# Reshaping a helical minibinder against a glycosyl transferase domain

Our target is a glycosyl transferase family 28 C-terminal domain-containing protein from Lactobacillales: MIFVTVGSQKFQFNRLIKMVDKFIEDGKISDNEVIGQIGSCSYEPKNFKTKKFYEKIFINELYDKADIIITHGGTGSIISALERNKKVIVIPRESKYGEHVDDHQFQITKLFVELNYCFEATDEESFSRCLARISEHKFSKFKSNNDFFFSNLLNLINSESV

Our starting design is a 90-residue minibinder: MSLKEKRKKLFEILDKGEKLAEEILEENLIKDAEKIKEFEKVLDEFNEFVEENPGIMKSDPEDQKEVKELRKKLAEFFIIAVKYNIAMNQ

A model of the two together, with the target as the first chain:
Amino acid sequence: MIFVTVGSQKFQFNRLIKMVDKFIEDGKISDNEVIGQIGSCSYEPKNFKTKKFYEKIFINELYDKADIIITHGGTGSIISALERNKKVIVIPRESKYGEHVDDHQFQITKLFVELNYCFEATDEESFSRCLARISEHKFSKFKSNNDFFFSNLLNLINSESV
Amino acid sequence: MSLKEKRKKLFEILDKGEKLAEEILEENLIKDAEKIKEFEKVLDEFNEFVEENPGIMKSDPEDQKEVKELRKKLAEFFIIAVKYNIAMNQ
């Protein structure tokens, strides 16, 4: 099972959703089950199930069931996957496409890629390469020495203004 | 304590923790039990303060700059906390 998420923020990220949809249509993703959380994205994919938002209990079940997480690079999404030893591909937002870029999430994503915790894909060519390699790649395992601290810190980082 | 005072206190906790973690990593003190205990006390202080003060990141239009600066500090602290965590696992 593949879980695709752009998180729960209000920002559009149709490019990620369209890329996954196209890759399923072209047979480049052959998994029997692909489930997405598309947030406020206006594009509705044709080839996989999505909801705008999932309740917390159900989102945790999706993280538990997934073999691969495809994410926009939200720090909470990455850590949720890594704590469960899941394989992660990050497709980051880019300002050249008019997408909202969060500099801190970008810096954290770069660190995690450098440490071999996840892959990053910036276009269709790199995404295809990530998919081809992900089943056999040996990622570093993230071990938290203080889960309570990291959970609290991430909740504050990811909290939204009212 | 006002929300502004709570955020200032949280910023001070984060700053203390960041400086300790930088010292431990830069001076290779990961086996110095006294320095490790000192840092872990700051993590406990952070956890306790955050749990006692829900809504500390909730902002009105008037304090959005303050909350953005605090979010930046939290992200910087997260980066060094990950580095510290990796060093402690070696």

The site is a hydrophobic patch on the target's helices, including Ile108, Phe112, Phe149, Phe150, Leu153 and Ile157, bordered by a polar loop from Lys143 to Asn146. The binder meets it with its second and third helices. Every target residue we discuss is numbered above 100, so lower numbers belong to the binder.

All structures are computed, and each change in binding reflects a model's assessment of the predicted interface rather than a measurement. Each round is compared with the working design, the best so far.

## Round 1: S59A and A75I

We begin with loop residue Ser59, which hydrogen-bonds to Ser161, and Ala75, which lies against His104 from the third helix. The pair is predicted to be harmless, but no more, and we keep the starting design. Ala59 gives up the bond while Ile75 adds Ile157, so a loss and a gain may cancel.

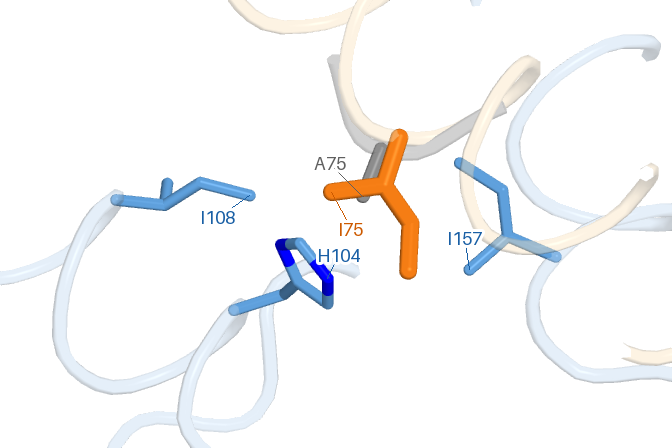
A75I near His104, Ile108 and Ile157, with the old side chain gray, the new one orange and the target's residues blue. In every panel, a dashed line is a polar contact in that particular model; only those that persist from model to model count as bonds in the text.

## Round 2: L74M and F77L

On the third helix, Leu74 touches Leu153, Leu156 and Ile157, and Phe77 touches Phe149. The variant ranks about the same and is set aside. Both new side chains keep those partners, suggesting that other hydrophobic shapes can serve in this setting.

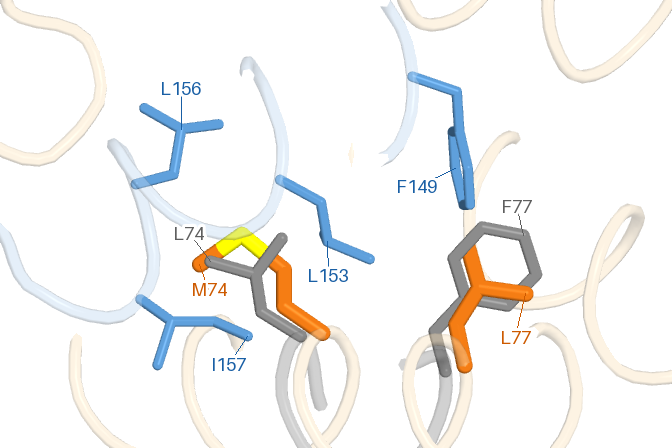
L74M and F77L with Phe149, Leu153, Leu156 and Ile157.

## Round 3: L43Q and A81S

Leu43, on the second helix, rests on Phe149, while Ala81, on the third, meets Phe149 and Phe150. The modelled interface improves, and this becomes the working design. Both replacements preserve the aromatic contacts, and Gln43 adds a hydrogen bond to Asn146. Glutamine plausibly suits this border between hydrophobic and polar surface, though we cannot divide the credit.

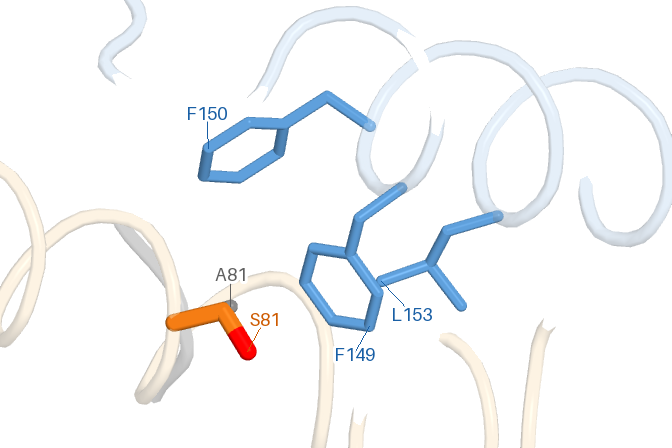
A81S with Phe149, Phe150 and Leu153.

## Round 4: Q43K and M88Q

Now we replace that Gln43, along with Met88, which grazes Asn145 from the end of the third helix. The variant underperforms in silico and is dropped. Gln88 bonds to Asn145, but Lys43 loses Asn146, and the binder's Asn85 loses its bond to the Asn145 backbone. The new bond may come at the expense of an existing network.

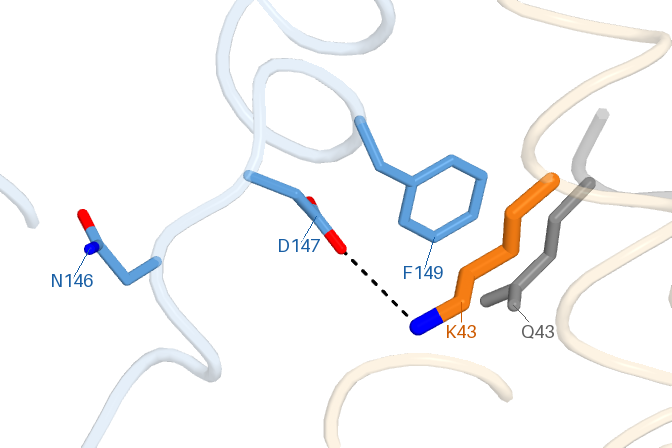
Q43K with Asn146, Asp147 and Phe149.

## Round 5: F46L and I86P

Phe46 reaches from the second helix to Phe149, Asn152, Leu153 and Leu156, and Ile86 sits against Leu115 from the third. These replacements are predicted to be severely damaging, and we discard them. The model cannot place the binder reliably. Proline disrupts helical hydrogen bonding and leucine covers less than phenylalanine, so either could be responsible.

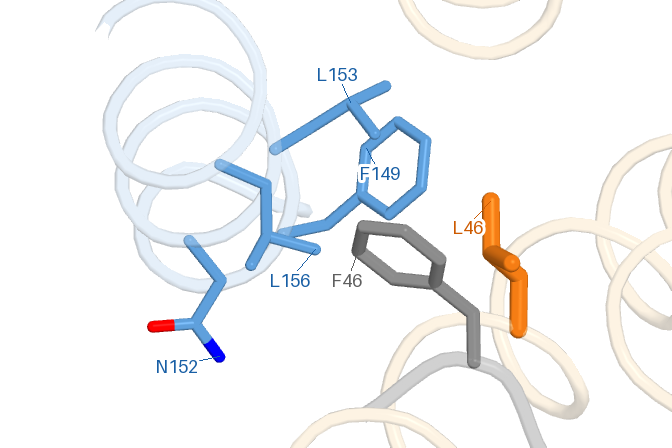
F46L with Phe149, Asn152, Leu153 and Leu156.

## Round 6: N47F and N85E

Asn47, on the second helix, touches Phe148 and bonds to Asn152. Asn85 bonds to the backbone of Lys143 and Asn145, and to the latter's side chain. The variant ranks far worse and is abandoned, with no trustworthy arrangement to inspect. An asparagine side chain can donate hydrogen bonds, whereas those of phenylalanine and charged glutamate cannot, which may explain the loss.

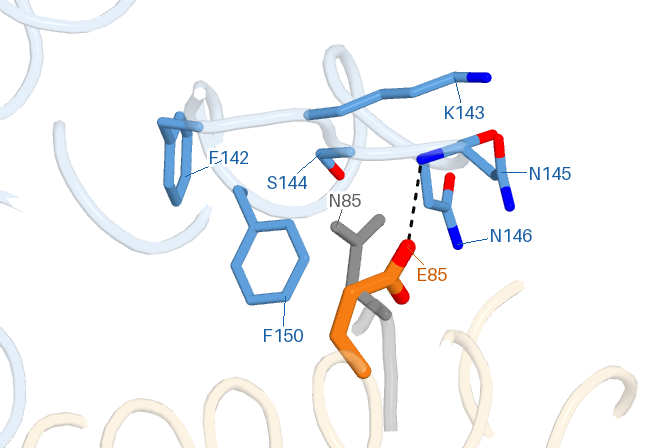
N85E with Phe150 and the target's loop from Phe142 to Asn146.

## Round 7: S59T and S81E

Ser59 now only brushes Ser161 and Val162, while Ser81 lies against Phe149 and Phe150. The replacements are predicted to be tolerated, without a gain worth keeping. Thr59 touches Ser161 and Glu81 retains both rings, perhaps using its carbon stem while its charge points away.

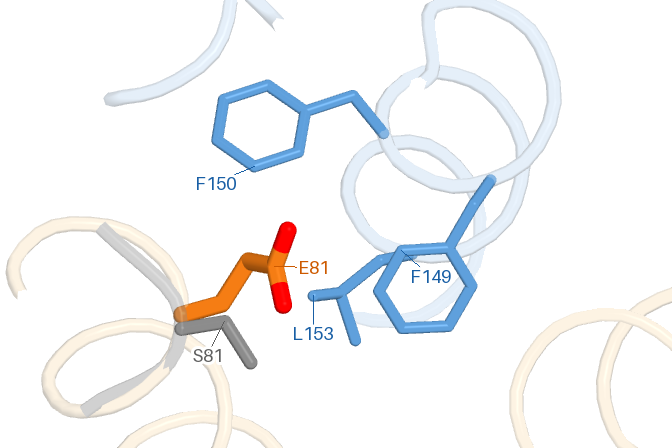
S81E with Phe149, Phe150 and Leu153.

## Round 8: V50A and Q64E

Val50, on the second helix, contacts Leu156, and Gln64, on the third, has no lasting partner on the target. The modelled interface holds level, so the working design stands. Ala50 touches Asn152 instead and Glu64 stays out of contact, suggesting that neither position bears much load.

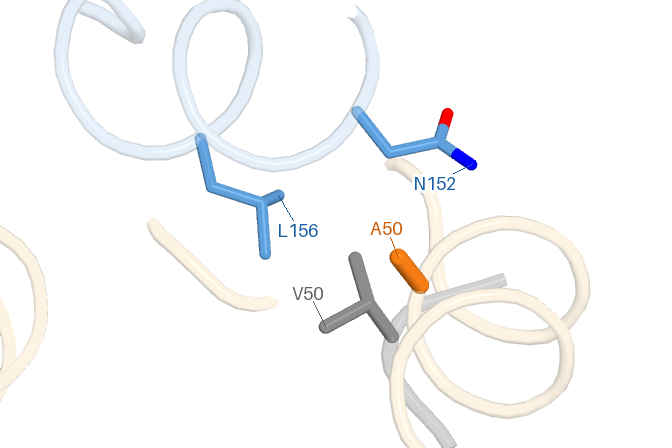
V50A with Asn152 and Leu156.

## Round 9: Q43L and F78Y

Gln43, the partner of Asn146 and Phe149, returns to leucine. Phe78 sits in the middle of the patch, among Ile108, Phe112, Phe150, Leu153, Leu154 and Ile157. The pair is predicted to be very harmful and is rejected. No reliable complex emerges. Burying a hydroxyl can be costly, as can losing a hydrogen bond, but we have no contacts to confirm either here.

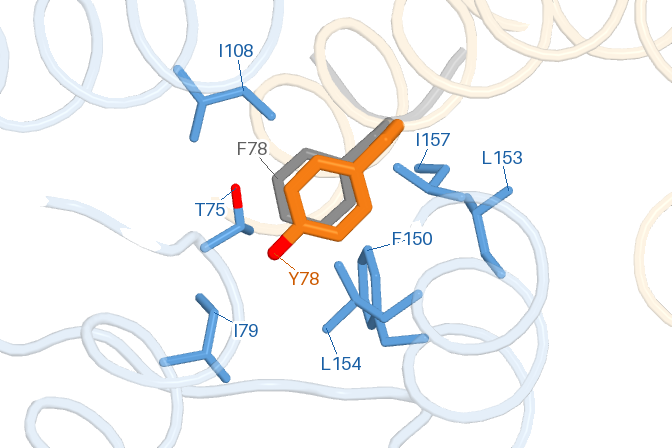
F78Y with target residues including Ile108, Phe150, Leu153, Leu154 and Ile157.

## Round 10: N47Y and E51Q

Asn47 and Glu51, a helical turn apart, both touch Phe148, and Asn47 bonds to Asn152. This variant ranks worse, and we leave it behind. Tyr47 contacts both target residues without the bond, which passes to Gln51. Position 47 may prefer a compact amide to a ring.

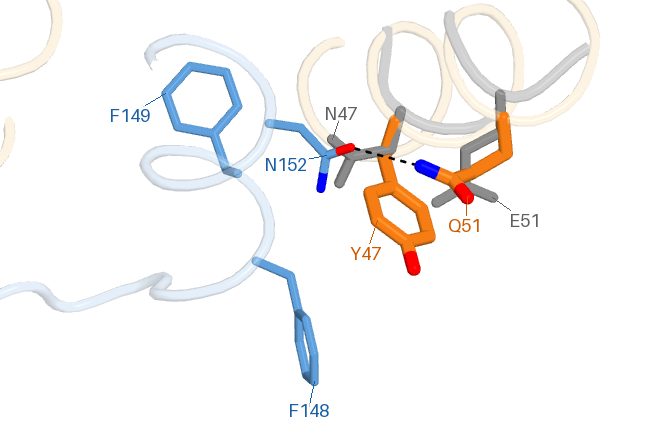
N47Y and E51Q with Phe148, Phe149 and Asn152.

## Round 11: R71Y and K72E

On the third helix, Arg71 bonds to the backbone of Leu156, Ile157 and Ser159, and Lys72 lies against His104. The variant outperforms the working design in silico and takes its place. Tyr71 trades those bonds for contact with Ile157, while Glu72 stays beside His104. The ring may cover Ile157 well, or the histidine may prefer an acidic neighbour, but the two effects are not separated.

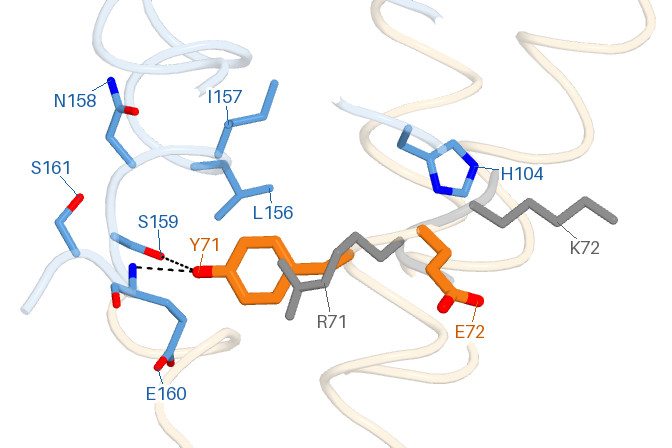
R71Y and K72E with His104 and the target's stretch from Leu156 to Ser161.

## Round 12: I79Y and K83M

Further along that helix, Ile79 touches Ile108 and Lys83 touches Leu111. The modelled interface deteriorates, so neither replacement stays. Tyr79 reaches both target residues and Met83 keeps Leu111. These apparently suitable contacts do not explain the decline.

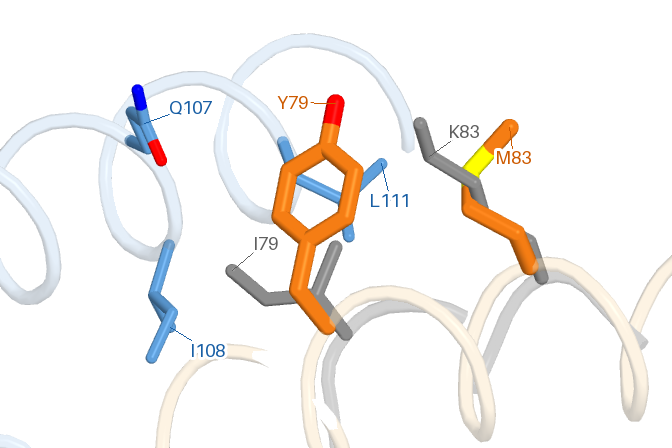
I79Y and K83M with Gln107, Ile108 and Leu111.

## Round 13: S59A and I86A

Ser59 has no steady target contact at this stage, and Ile86 rests on Leu115. The pair is predicted to be advantageous, and we carry both forward. Ala59 remains clear of the target, Ala86 still touches Leu115, and the binder's Phe78 regains contact with Phe150. A smaller residue at 86 may let the helix settle differently, although that replacement is not tested alone.

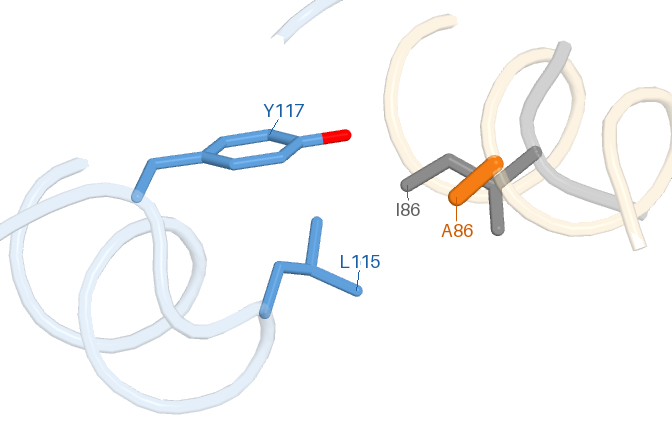
I86A with Leu115 and Tyr117.

## Round 14: N47H and M88T

Asn47 touches Phe148 and Phe149 and bonds to Asn152, while Met88 skims Asn145. The variant underperforms badly in silico and is discarded. Yet His47 keeps Phe148 and the Asn152 bond, and Thr88 gains a bond to Asn145. Lost contacts, between His47 and Phe149 and between Glu51 and Phe148, hardly explain so large a fall.

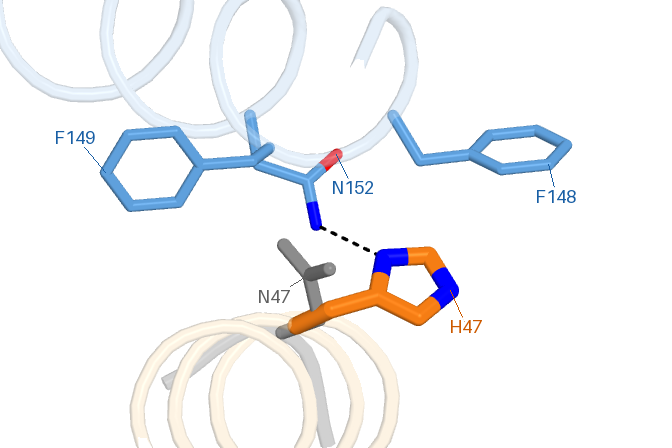
N47H with Phe148, Phe149 and Asn152.

## Round 15: Q43M and Y71R

Gln43 bonds to Asn146 beside Phe149, and Tyr71 now bonds to Asp102 as well as touching Ile157. The ranking scarcely moves, and we retain the working design. Met43 touches both of glutamine's partners, the binder's Asp44 and Asn47 pick up bonds to Asn146, and Arg71 recovers backbone bonds to Ile157 and Ser159. Both positions seem to allow more than one solution.

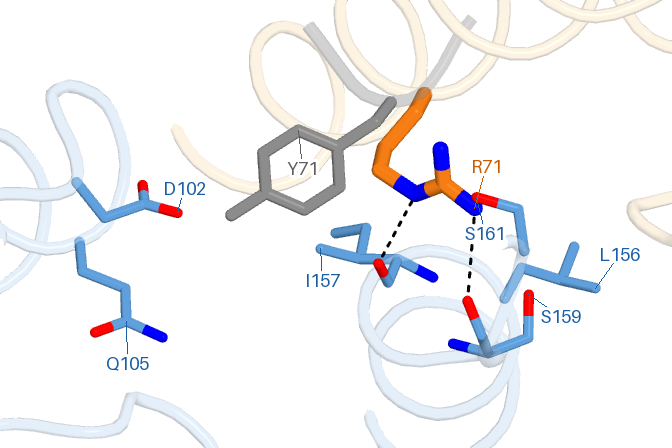
Y71R with Asp102, Gln105, Leu156, Ile157, Ser159 and Ser161.

## Round 16: Q43L and F78Y

The replacements of round 9 return, on a design that has since changed at positions 59, 71, 72 and 86. Gln43 still meets Asn146 and Phe149, and Phe78 still fills the central patch. This time the pair is predicted to be tolerated, though with no gain, so it is not adopted. Leu43 keeps Phe149 and Tyr78 keeps most of its hydrophobic neighbours. The intervening replacements may give the interface more margin, so neither the Gln43 bond nor the absence of a hydroxyl looks essential.

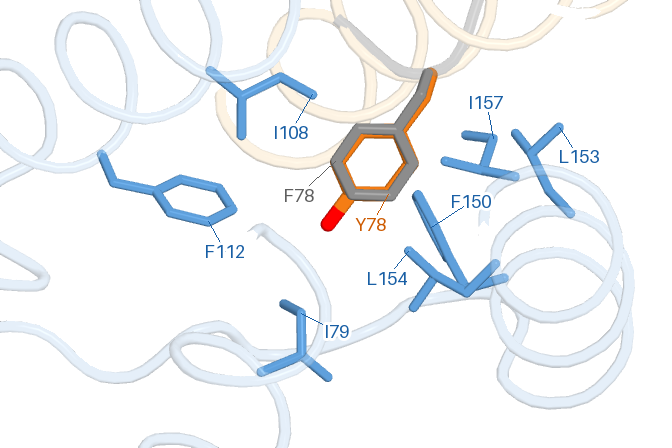
F78Y with target residues including Ile108, Phe112, Phe150, Leu153, Leu154 and Ile157.

## Round 17: Q43A and F77L

Gln43 and Phe77 share Phe149, with the first also bonding to Asn146 and the second touching Leu153. The modelled interface deteriorates sharply, and we reject the pair. Both new residues keep their hydrophobic partners, but the Asn146 bond goes and Phe78 loses Phe112. Since F77L is tolerated alongside L74M in round 2, shrinking position 43, or both residues around Phe149 together, may be the problem.

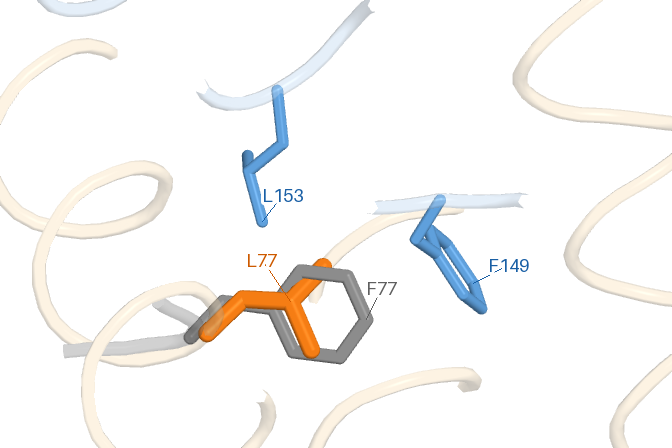
F77L with Phe149 and Leu153.

## L43Q, S59A, R71Y, K72E, A81S and I86A together

The best design is the one from round 13. It ranks far better than the start, and its predicted interface is confident.

Its sequence is: MSLKEKRKKLFEILDKGEKLAEEILEENLIKDAEKIKEFEKVQDEFNEFVEENPGIMKADPEDQKEVKELYEKLAEFFIISVKYNAAMNQ

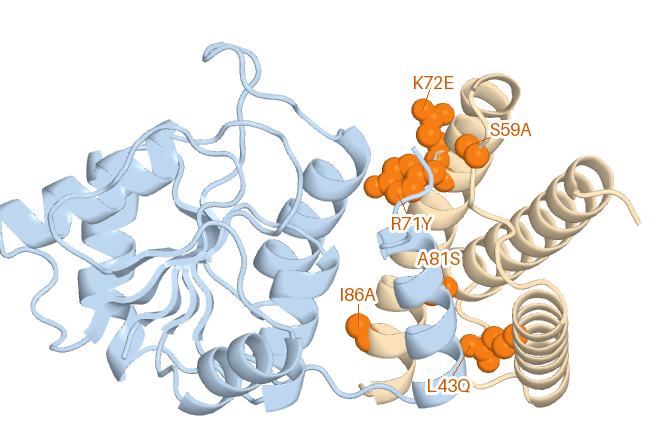
The final complex, with the target pale blue, the binder pale orange and side chains that differ from the start as orange spheres.

So what does this target want? The predictions favor a hydrophobic centre, with an aromatic ring at binder position 78, supported by Phe46, Leu74, Phe77, Ile79 and Val82. Around it they favor compact amides: Asn47 facing Asn152, and Asn85 and Asn89 facing the Lys143 to Asn145 loop.

Position 43 does well with a substantial, uncharged side chain over Phe149, such as glutamine. Tyr71 with Glu72 suits the edge near His104 and Ile157, and alanine is enough beside Leu115 at position 86. Positions 50, 59, 64 and 81 appear forgiving.

The predictions argue against rings at 47, lysine or alanine at 43, glutamate at 85, proline at 86, polar replacements at 88, and Tyr79 with Met83. Each warning comes from a paired change, and the same pair can fare differently as the design around it changes.